Student: The target is a DUF6966 domain-containing protein from the Telluria group, possibly just one domain of it. Its sequence is: MQENVQTVLLEMASLLRAYYDTDWGKAYEKLANYIVVSPDETARRILASYGGMGSINDVVLTSAGRPLIEENNRFDLLRSQLKRLCLNSLNGPSIS

The starting design is an antibody Fv, numbered sequentially along each chain: VH: EVQLQQSGPELVKPGASVKVSCKASGYTSSSQPVYWVKQSHGKSLEWIGYINPDTGSTSYNQKFKGKATLTVDKSSSTAFMHLNSLTSEDSAVYYCARRFMEDGISKEYWGQGTSVTVSS VL: DIVLTQSPASLAVSLGQRATISCKASQSLELDGTSELNWYQQKPGQPPKLLIYAATFLHSAIPARFSGSGSGTDFTLNIHPVQEEDAATYYCQQTYQLPYTFGGGTKLEIK

Predicted complex (target, then binder):
Amino acid sequence: MQENVQTVLLEMASLLRAYYDTDWGKAYEKLANYIVVSPDETARRILASYGGMGSINDVVLTSAGRPLIEENNRFDLLRSQLKRLCLNSLNGPSIS
Amino acid sequence: EVQLQQSGPELVKPGASVKVSCKASGYTSSSQPVYWVKQSHGKSLEWIGYINPDTGSTSYNQKFKGKATLTVDKSSSTAFMHLNSLTSEDSAVYYCARRFMEDGISKEYWGQGTSVTVSS
Amino acid sequence: DIVLTQSPASLAVSLGQRATISCKASQSLELDGTSELNWYQQKPGQPPKLLIYAATFLHSAIPARFSGSGSGTDFTLNIHPVQEEDAATYYCQQTYQLPYTFGGGTKLEIK
């Protein structure tokens, strides 16, 4: 579970650094490190990026002032997958 | 400390134009869009649009197309909203809002508001 | 445009009691397992302050006496226990699709 989330975060971070905002990219790289150590807390922090104005849902990847088709299609899939994985992680059965 | 500082109140006559500024401080750089919101006295909030400060790309609520023009000066970390052909309907408080990443956490910030009063 | 209808328009609540504020959307706000509904607090002369995002998640530094619930089209903000500083107007906002829209607001008074 954590490894799947980490892989998605790192790919999203790469796209964000290249085609959106380096601060968002750096933040997602840090979250990829944190998900290994503190998975539940990190999942909540990831989900915090999905709500409100200027959320990850508002991201459009661009180059030279133009939206990118293939990169945005890939990012849309990753964005949905990351949200689903984090929600499943937090709503999964408790293991004591 | 991250802050969004808006320009001061404007008292203007019908037909004039105003330029409201929104400057980020306490944050080195951000490509995050700048959002603009209108609040008429005693009324709810209306979303005007946003501008991406890196590309200059904009999205407008159709209601404000032709009324508002959003621009950015990236070198000064300042966003601007130009309102043209002012009428009493444009009298409102105008806010800018922006999301910044701090310690891997996305936080939303609002400017203090700019009062625009259009009177004859 | 998505219409958000808040109720009541105003309410007065005693200190320590529960305030319950409703927001109903003209269409579902569900996106990939959460609802794109946010709650804001606004005091006179101040900008709005984000309290709750994605219907149920507390924004950074917001006290736990604020909570959000609901999904799809029906949403609730609860404040319990109500404190003096909670006197304000509360707005819901949808960020499901452009243009983003706000509810008409609910004024909370402390009696």

What is the site like?

Tutor: It combines several helices with a glycine-rich loop, G51 to S55, which carries M53. Around that loop lie aromatic Y20 and W24, acidic D21, D23 and D58, and basic R45, K83 and R84. All structures and outcomes here are computed, and none is measured.

Student: The first mutant is heavy-chain P33→L + light-chain N38→W + F57→L + Y100→G. What do those positions touch?

Tutor: In CDR-H1, P33 grazes target Y20, and in CDR-L1, N38 grazes G51 and G52. F57 in CDR-L2 rests on L47, while Y100 in CDR-L3 touches M53 and hydrogen-bonds to D58. The mutant is predicted to be strongly deleterious, with no reliable binding arrangement. Tryptophan may crowd the loop and glycine removes a contacting side chain, but the effects cannot be separated.

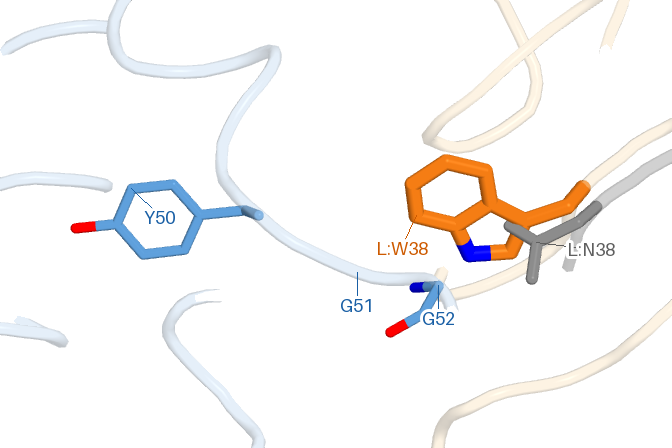
Light-chain N38→W beside target Y50, G51 and G52, with the old side chain gray, the new one orange and target residues blue. Only one of the repeated predictions is pictured each time, with dashes for its possible hydrogen bonds; the text counts only contacts that most of the models share.

Student: What about heavy-chain S31→L + Y50→W + R99→K + light-chain L31→R?

Tutor: S31 in CDR-H1 touches target D21, and Y50 in CDR-H2 has no stable partner. R99 in CDR-H3 hydrogen-bonds to the backbone of G51 and M53, as the backbone of light-chain L31 does to K83. This combination is predicted to be beneficial and becomes the baseline. K99 keeps the G51 bond and lies against G54 and S55, heavy-chain L31 makes a backbone bond to D21, light-chain R31 keeps the K83 bond, and W50 remains unengaged. Lysine may fit the loop better, though no mutation is isolated.

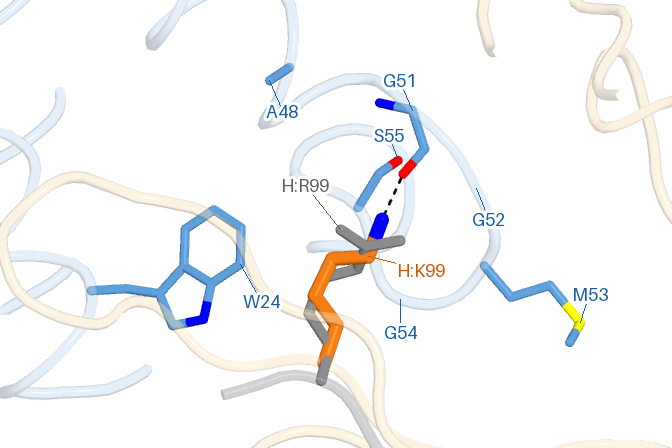
Heavy-chain R99→K with target W24, A48 and G51 to S55.

Student: And heavy-chain S29→R + L31→D + light-chain G33→D + T95→K?

Tutor: In CDR-H1, S29 hydrogen-bonds to target D23 and L31 to D21. G33 in CDR-L1 brushes L87, and T95 in CDR-L3 brushes G52 and M53. The prediction is strongly deleterious. K95 gains a salt bridge to D58, but R29 loses the D23 bond, D33 only skims R84 and L87, and D31 puts negative charge beside D21. Repulsion and the lost bond may outweigh the gain.

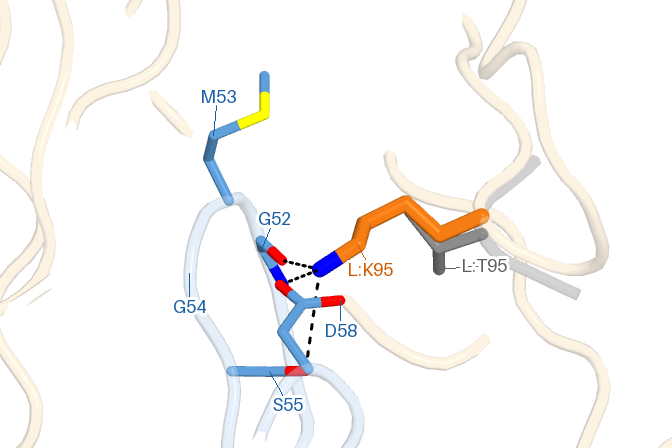
Light-chain T95→K with target G52 to S55 and D58.

Student: How does light-chain D32→E + Y100→E fare?

Tutor: D32 in CDR-L1 hydrogen-bonds to target S80, touches K83 and forms a salt bridge with R84; Y100 contacts M53 and D58. The pair is predicted to be strongly deleterious. E32 retains only S80, and E100 confronts D58 with a like charge. Both side-chain length and charge probably matter.

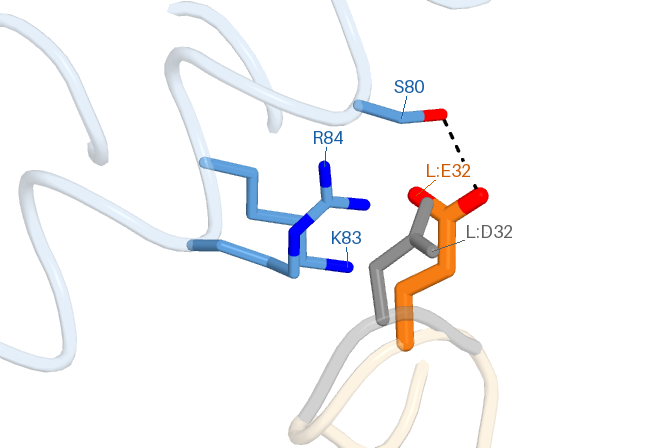
Light-chain D32→E with target S80, K83 and R84.

Student: Next is heavy-chain M101→L + G104→L + light-chain Y96→L.

Tutor: In CDR-H3, M101 lies against target W24, A27 and S49, while G104 only skims the nearby helices. Y96 in CDR-L3 has no lasting contact. These are predicted to be beneficial, and all join the baseline. L101 keeps W24, L96 stays unengaged, and L104 settles against target A27, K30, L31 and Y34. Covering that largely nonpolar patch plausibly helps, even though heavy-chain D103 loses a salt bridge to K30.

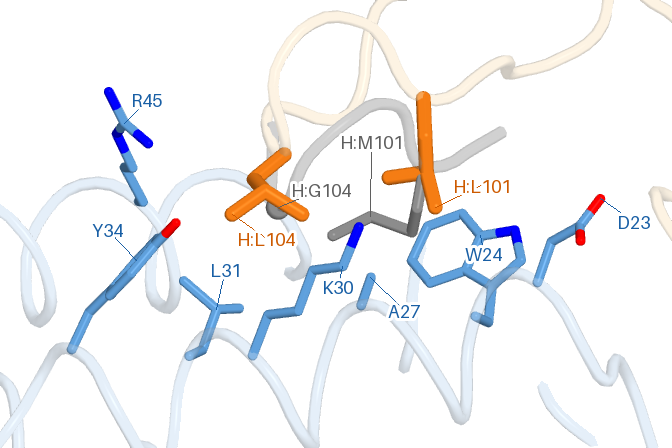
Heavy-chain G104→L + M101→L with target W24, A27, K30, L31 and Y34.

Student: What happens with heavy-chain P33→V + L104→F?

Tutor: P33 grazes target Y20, and L104 covers the patch just described. This mutant is predicted to be deleterious. V33 makes only glancing contacts, F104 loses target L31, and heavy-chain I105 leaves R45. Either the altered packing or the loss of proline's rigidity could be responsible.

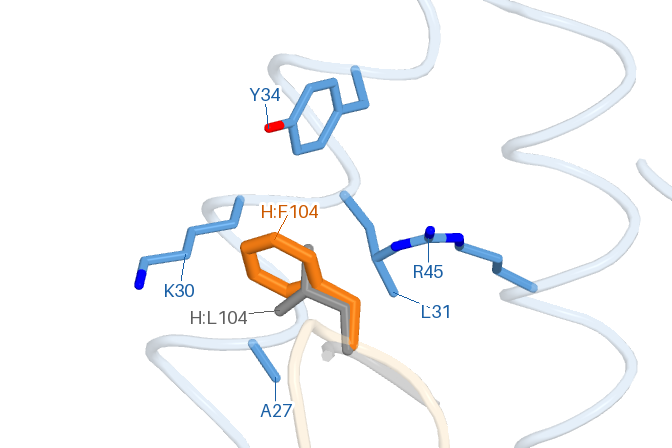
Heavy-chain L104→F with target A27, K30, L31, Y34 and R45.

Student: And heavy-chain Y35→G + L101→Y + light-chain T34→R?

Tutor: Y35 in CDR-H1 contacts target M53 and hydrogen-bonds to G54 and D58. L101 touches W24, and T34 in CDR-L1 hydrogen-bonds to K83 and touches L87. The set is predicted to be strongly deleterious, and no dependable complex emerges. Arginine near K83 might be repelled, but the other mutations could contribute as much.

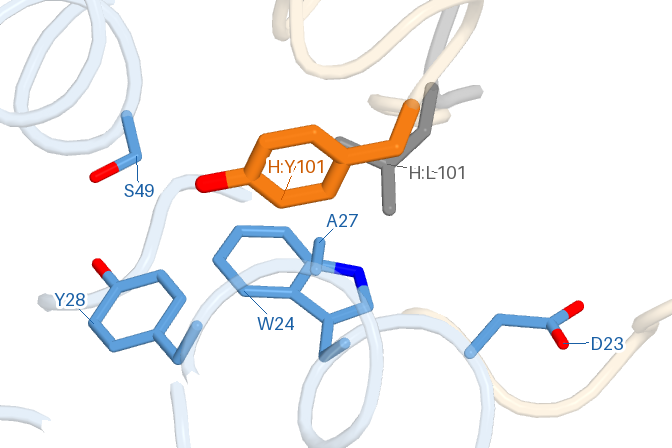
Heavy-chain L101→Y with target D23, W24, A27, Y28 and S49.

Student: What does heavy-chain D54→S do?

Tutor: D54 in CDR-H2 has no consistent target partner. Its replacement is predicted to be deleterious. Serine brushes target Y20 and heavy-chain K99 picks up S55, neither of which explains the decline.

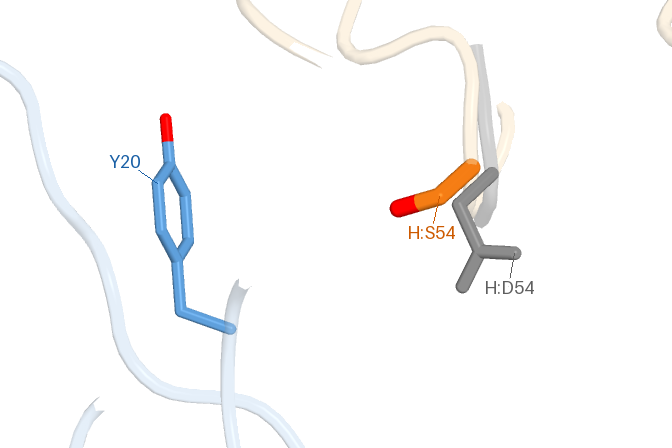
Heavy-chain D54→S near target Y20.

Student: And its neighbor, heavy-chain P53→L?

Tutor: P53 also lacks a steady contact. Leucine is predicted to be beneficial and enters the baseline. It stays off the target too, but heavy-chain Q32 gains backbone hydrogen bonds to target D21 and W24, and heavy-chain L31 reaches D23, while L104 loses A27. The effect seems indirect, perhaps through a resettling of CDR-H1.

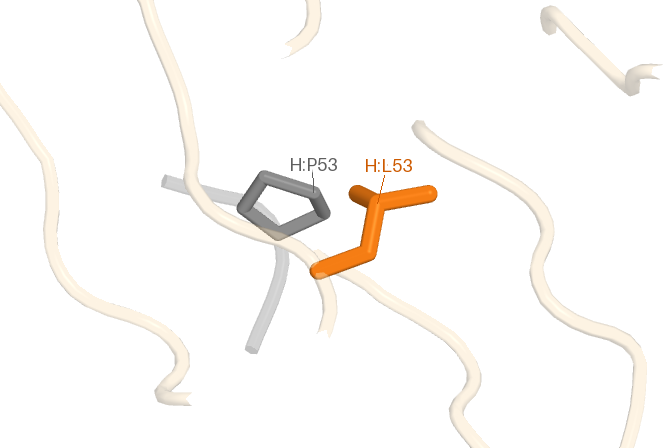
Heavy-chain P53→L, with no target residue close enough to show.

Student: How about heavy-chain S30→Y + Y35→T + K99→T?

Tutor: S30 in CDR-H1 grazes target D21 and D23. Y35 contacts M53, G54 and D58, and K99 bonds to the G51 backbone. Together they are predicted to be deleterious. Y30 touches D23, T35 keeps only M53, and T99 trades the G51 bond for one to M53. Heavy-chain L31 also leaves D23 and W24. Threonine may be too short at 99, or Y30 may disturb its neighbor.

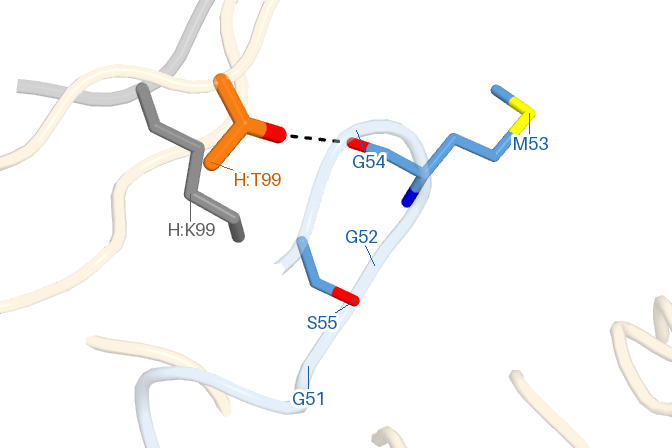
Heavy-chain K99→T with target G51 to S55.

Student: Then heavy-chain Y35→S + D54→S?

Tutor: Y35 has those same partners, while D54 now sits near the like charge of target D21. The pair is predicted to be beneficial and is carried forward. S35 keeps M53 but gives up G54 and D58, and S54 grazes Y20. Heavy-chain V37 now reaches M53, and K99 reaches W24. A smaller residue at 35 may let the loop sit deeper. D54→S may relieve repulsion here, although alone it is deleterious on an earlier baseline.

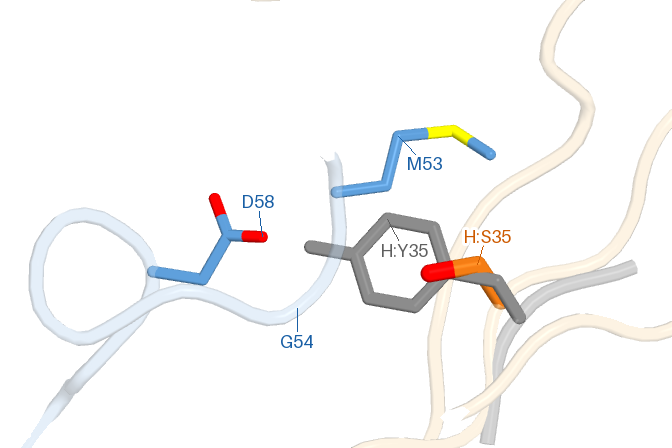
Heavy-chain Y35→S with target M53, G54 and D58.

Student: What of heavy-chain N52→D + light-chain Y53→H?

Tutor: N52 in CDR-H2 hydrogen-bonds to the backbone of target Y20. Y53, a framework residue, lies across L47, A48 and G51 and bonds to the A48 backbone. This is predicted to be strongly deleterious. D52 still bonds to Y20, but H53 retains only G51, and CDR-H1 loses contacts with D21 and D23. Histidine probably lacks tyrosine's reach, and the new acid may be unwelcome near D21.

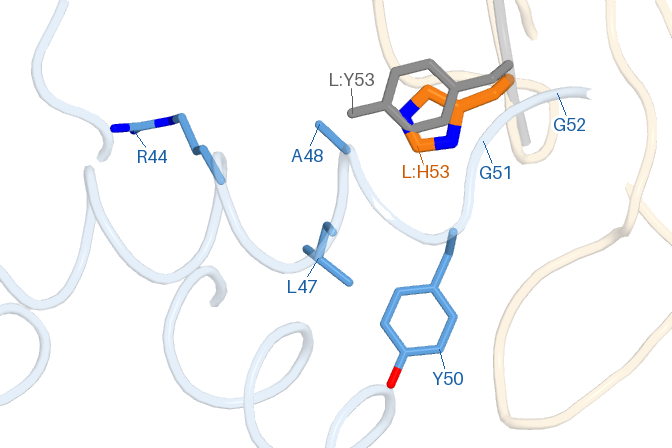
Light-chain Y53→H with target L47, A48, G51 and G52.

Student: And heavy-chain N52→E + light-chain Y53→A?

Tutor: The starting contacts are the same, with target Y20 and with L47, A48 and G51. Here too the prediction is strongly deleterious. E52 loses Y20 and merely brushes V60, while A53 keeps only G51. Both mutants add an acid and remove the tyrosine, so neither shows which costs more.

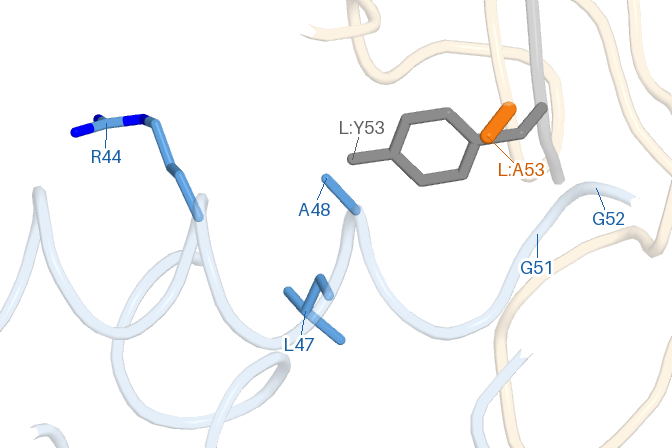
Light-chain Y53→A with target L47, A48, G51 and G52.

Student: What does the reversion heavy-chain S35→Y do?

Tutor: S35 touches target M53. Restoring tyrosine is predicted to be deleterious. It adds G54, but heavy-chain V37 loses M53, W50 loses V60 and K99 loses W24. This isolates serine's advantage on this baseline, and suggests that the ring keeps its neighbors off the target.

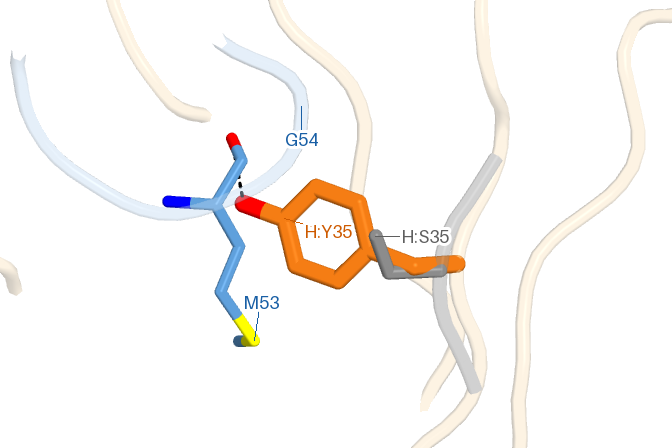
Heavy-chain S35→Y with target M53 and G54.

Student: How does heavy-chain T55→I + S106→E do?

Tutor: T55 in CDR-H2 skims target Y19, Y20 and T62, and S106 in CDR-H3 hydrogen-bonds to the A48 backbone. The mutant is predicted to be deleterious. I55 rests on T62 and E106 on W24 and S49, but the A48 bond disappears. A charge with no partner may be a poor exchange for serine's hydroxyl.

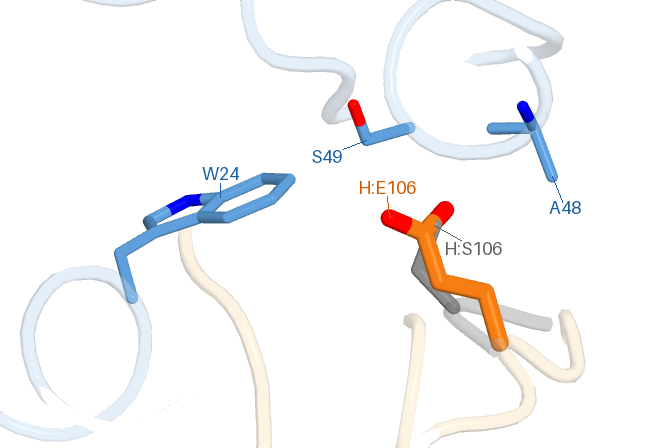
Heavy-chain S106→E with target W24, A48 and S49.

Student: Consider heavy-chain S29→P + K99→Y + light-chain E36→A + Y100→I.

Tutor: S29 touches target D23, and K99 contacts W24 and the glycine-rich loop. E36 in CDR-L1 forms a salt bridge with K83, and Y100 bonds to D58. These are predicted to be strongly deleterious. P29 keeps D23, and Y99 trades the G51 bond for bonds to A48 and S49. However, A36 loses K83, and I100 touches M53 instead of D58. The lost polar pairings probably outweigh the added packing.

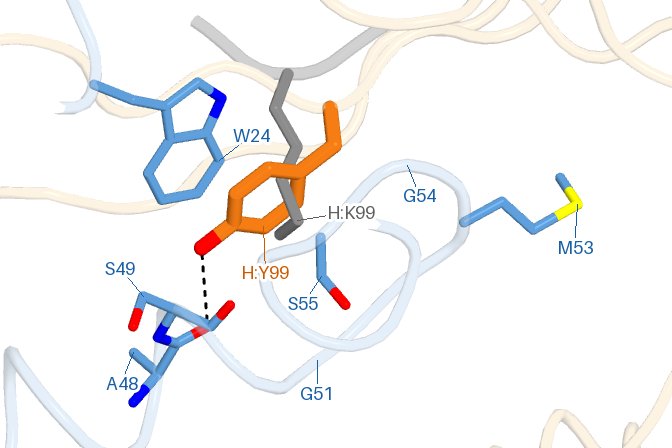
Heavy-chain K99→Y with target W24, A48, S49, G51, G54 and S55.

Student: What about the reversion heavy-chain W50→Y?

Tutor: W50 now leans on target V60. Tyrosine is predicted to be neutral, so the baseline stands. It instead touches D58 and bonds to its backbone, apparently an even trade.

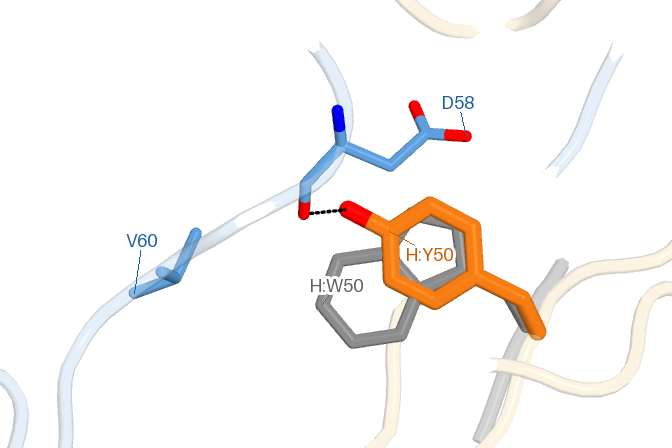
Heavy-chain W50→Y with target D58 and V60.

Student: And heavy-chain L104→F alone?

Tutor: L104 lies against target K30, L31 and Y34. The swap is predicted to be neutral, and leucine stays. Phenylalanine keeps K30 and Y34, so either hydrophobic side chain seems to serve. That points to P33→V in the earlier pair, though the baseline differs.

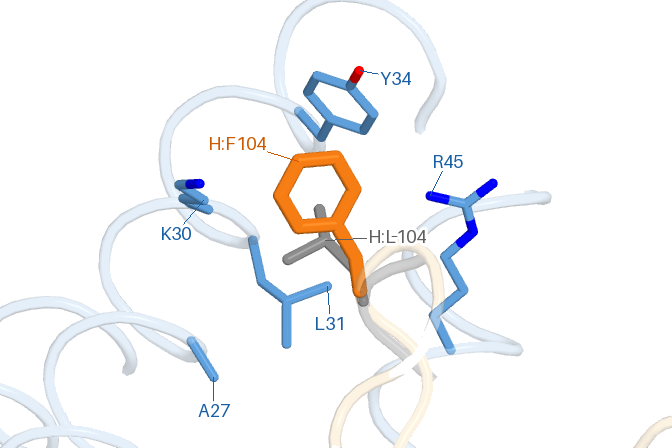
Heavy-chain L104→F with target A27, K30, L31, Y34 and R45.

Student: Which design comes out best?

Tutor: The one carrying heavy-chain S31→L + Y35→S + Y50→W + P53→L + D54→S + R99→K + M101→L + G104→L + light-chain L31→R + Y96→L. It is predicted to be far better than the start, with a confidently modelled interface. Its sequence is: VH: EVQLQQSGPELVKPGASVKVSCKASGYTSSLQPVSWVKQSHGKSLEWIGWINLSTGSTSYNQKFKGKATLTVDKSSSTAFMHLNSLTSEDSAVYYCARKFLEDLISKEYWGQGTSVTVSS VL: DIVLTQSPASLAVSLGQRATISCKASQSLERDGTSELNWYQQKPGQPPKLLIYAATFLHSAIPARFSGSGSGTDFTLNIHPVQEEDAATYYCQQTLQLPYTFGGGTKLEIK

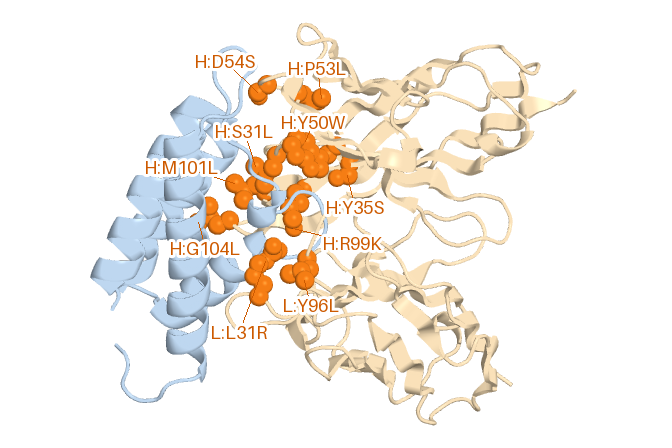
The whole final complex, with the target pale blue, the binder pale orange and side chains that differ from the start as orange spheres.

Student: So what does this target want from a binder?

Tutor: The predictions favor enclosing target M53 with heavy-chain S35, V37 and W110 and light-chain Q93, while heavy-chain K99 bonds to the loop's backbone. They favor serine over tyrosine at heavy-chain 35, leucine over proline at 53, and a hydrophobic residue at 104, and they accept either tryptophan or tyrosine at 50. Heavy-chain L31, Q32 and N52 hold the stretch from target Y20 to W24, and S106 supplies a hydroxyl to A48.

On the light chain, they favor acids at 32 and 36 facing target R84 and K83, with tyrosines at 53 for L47 and A48 and at 100 for D58, although that evidence comes from combined mutants. They suggest avoiding acids near target D21 or D58, and giving up well-placed hydrogen bonds or salt bridges merely to add contacts.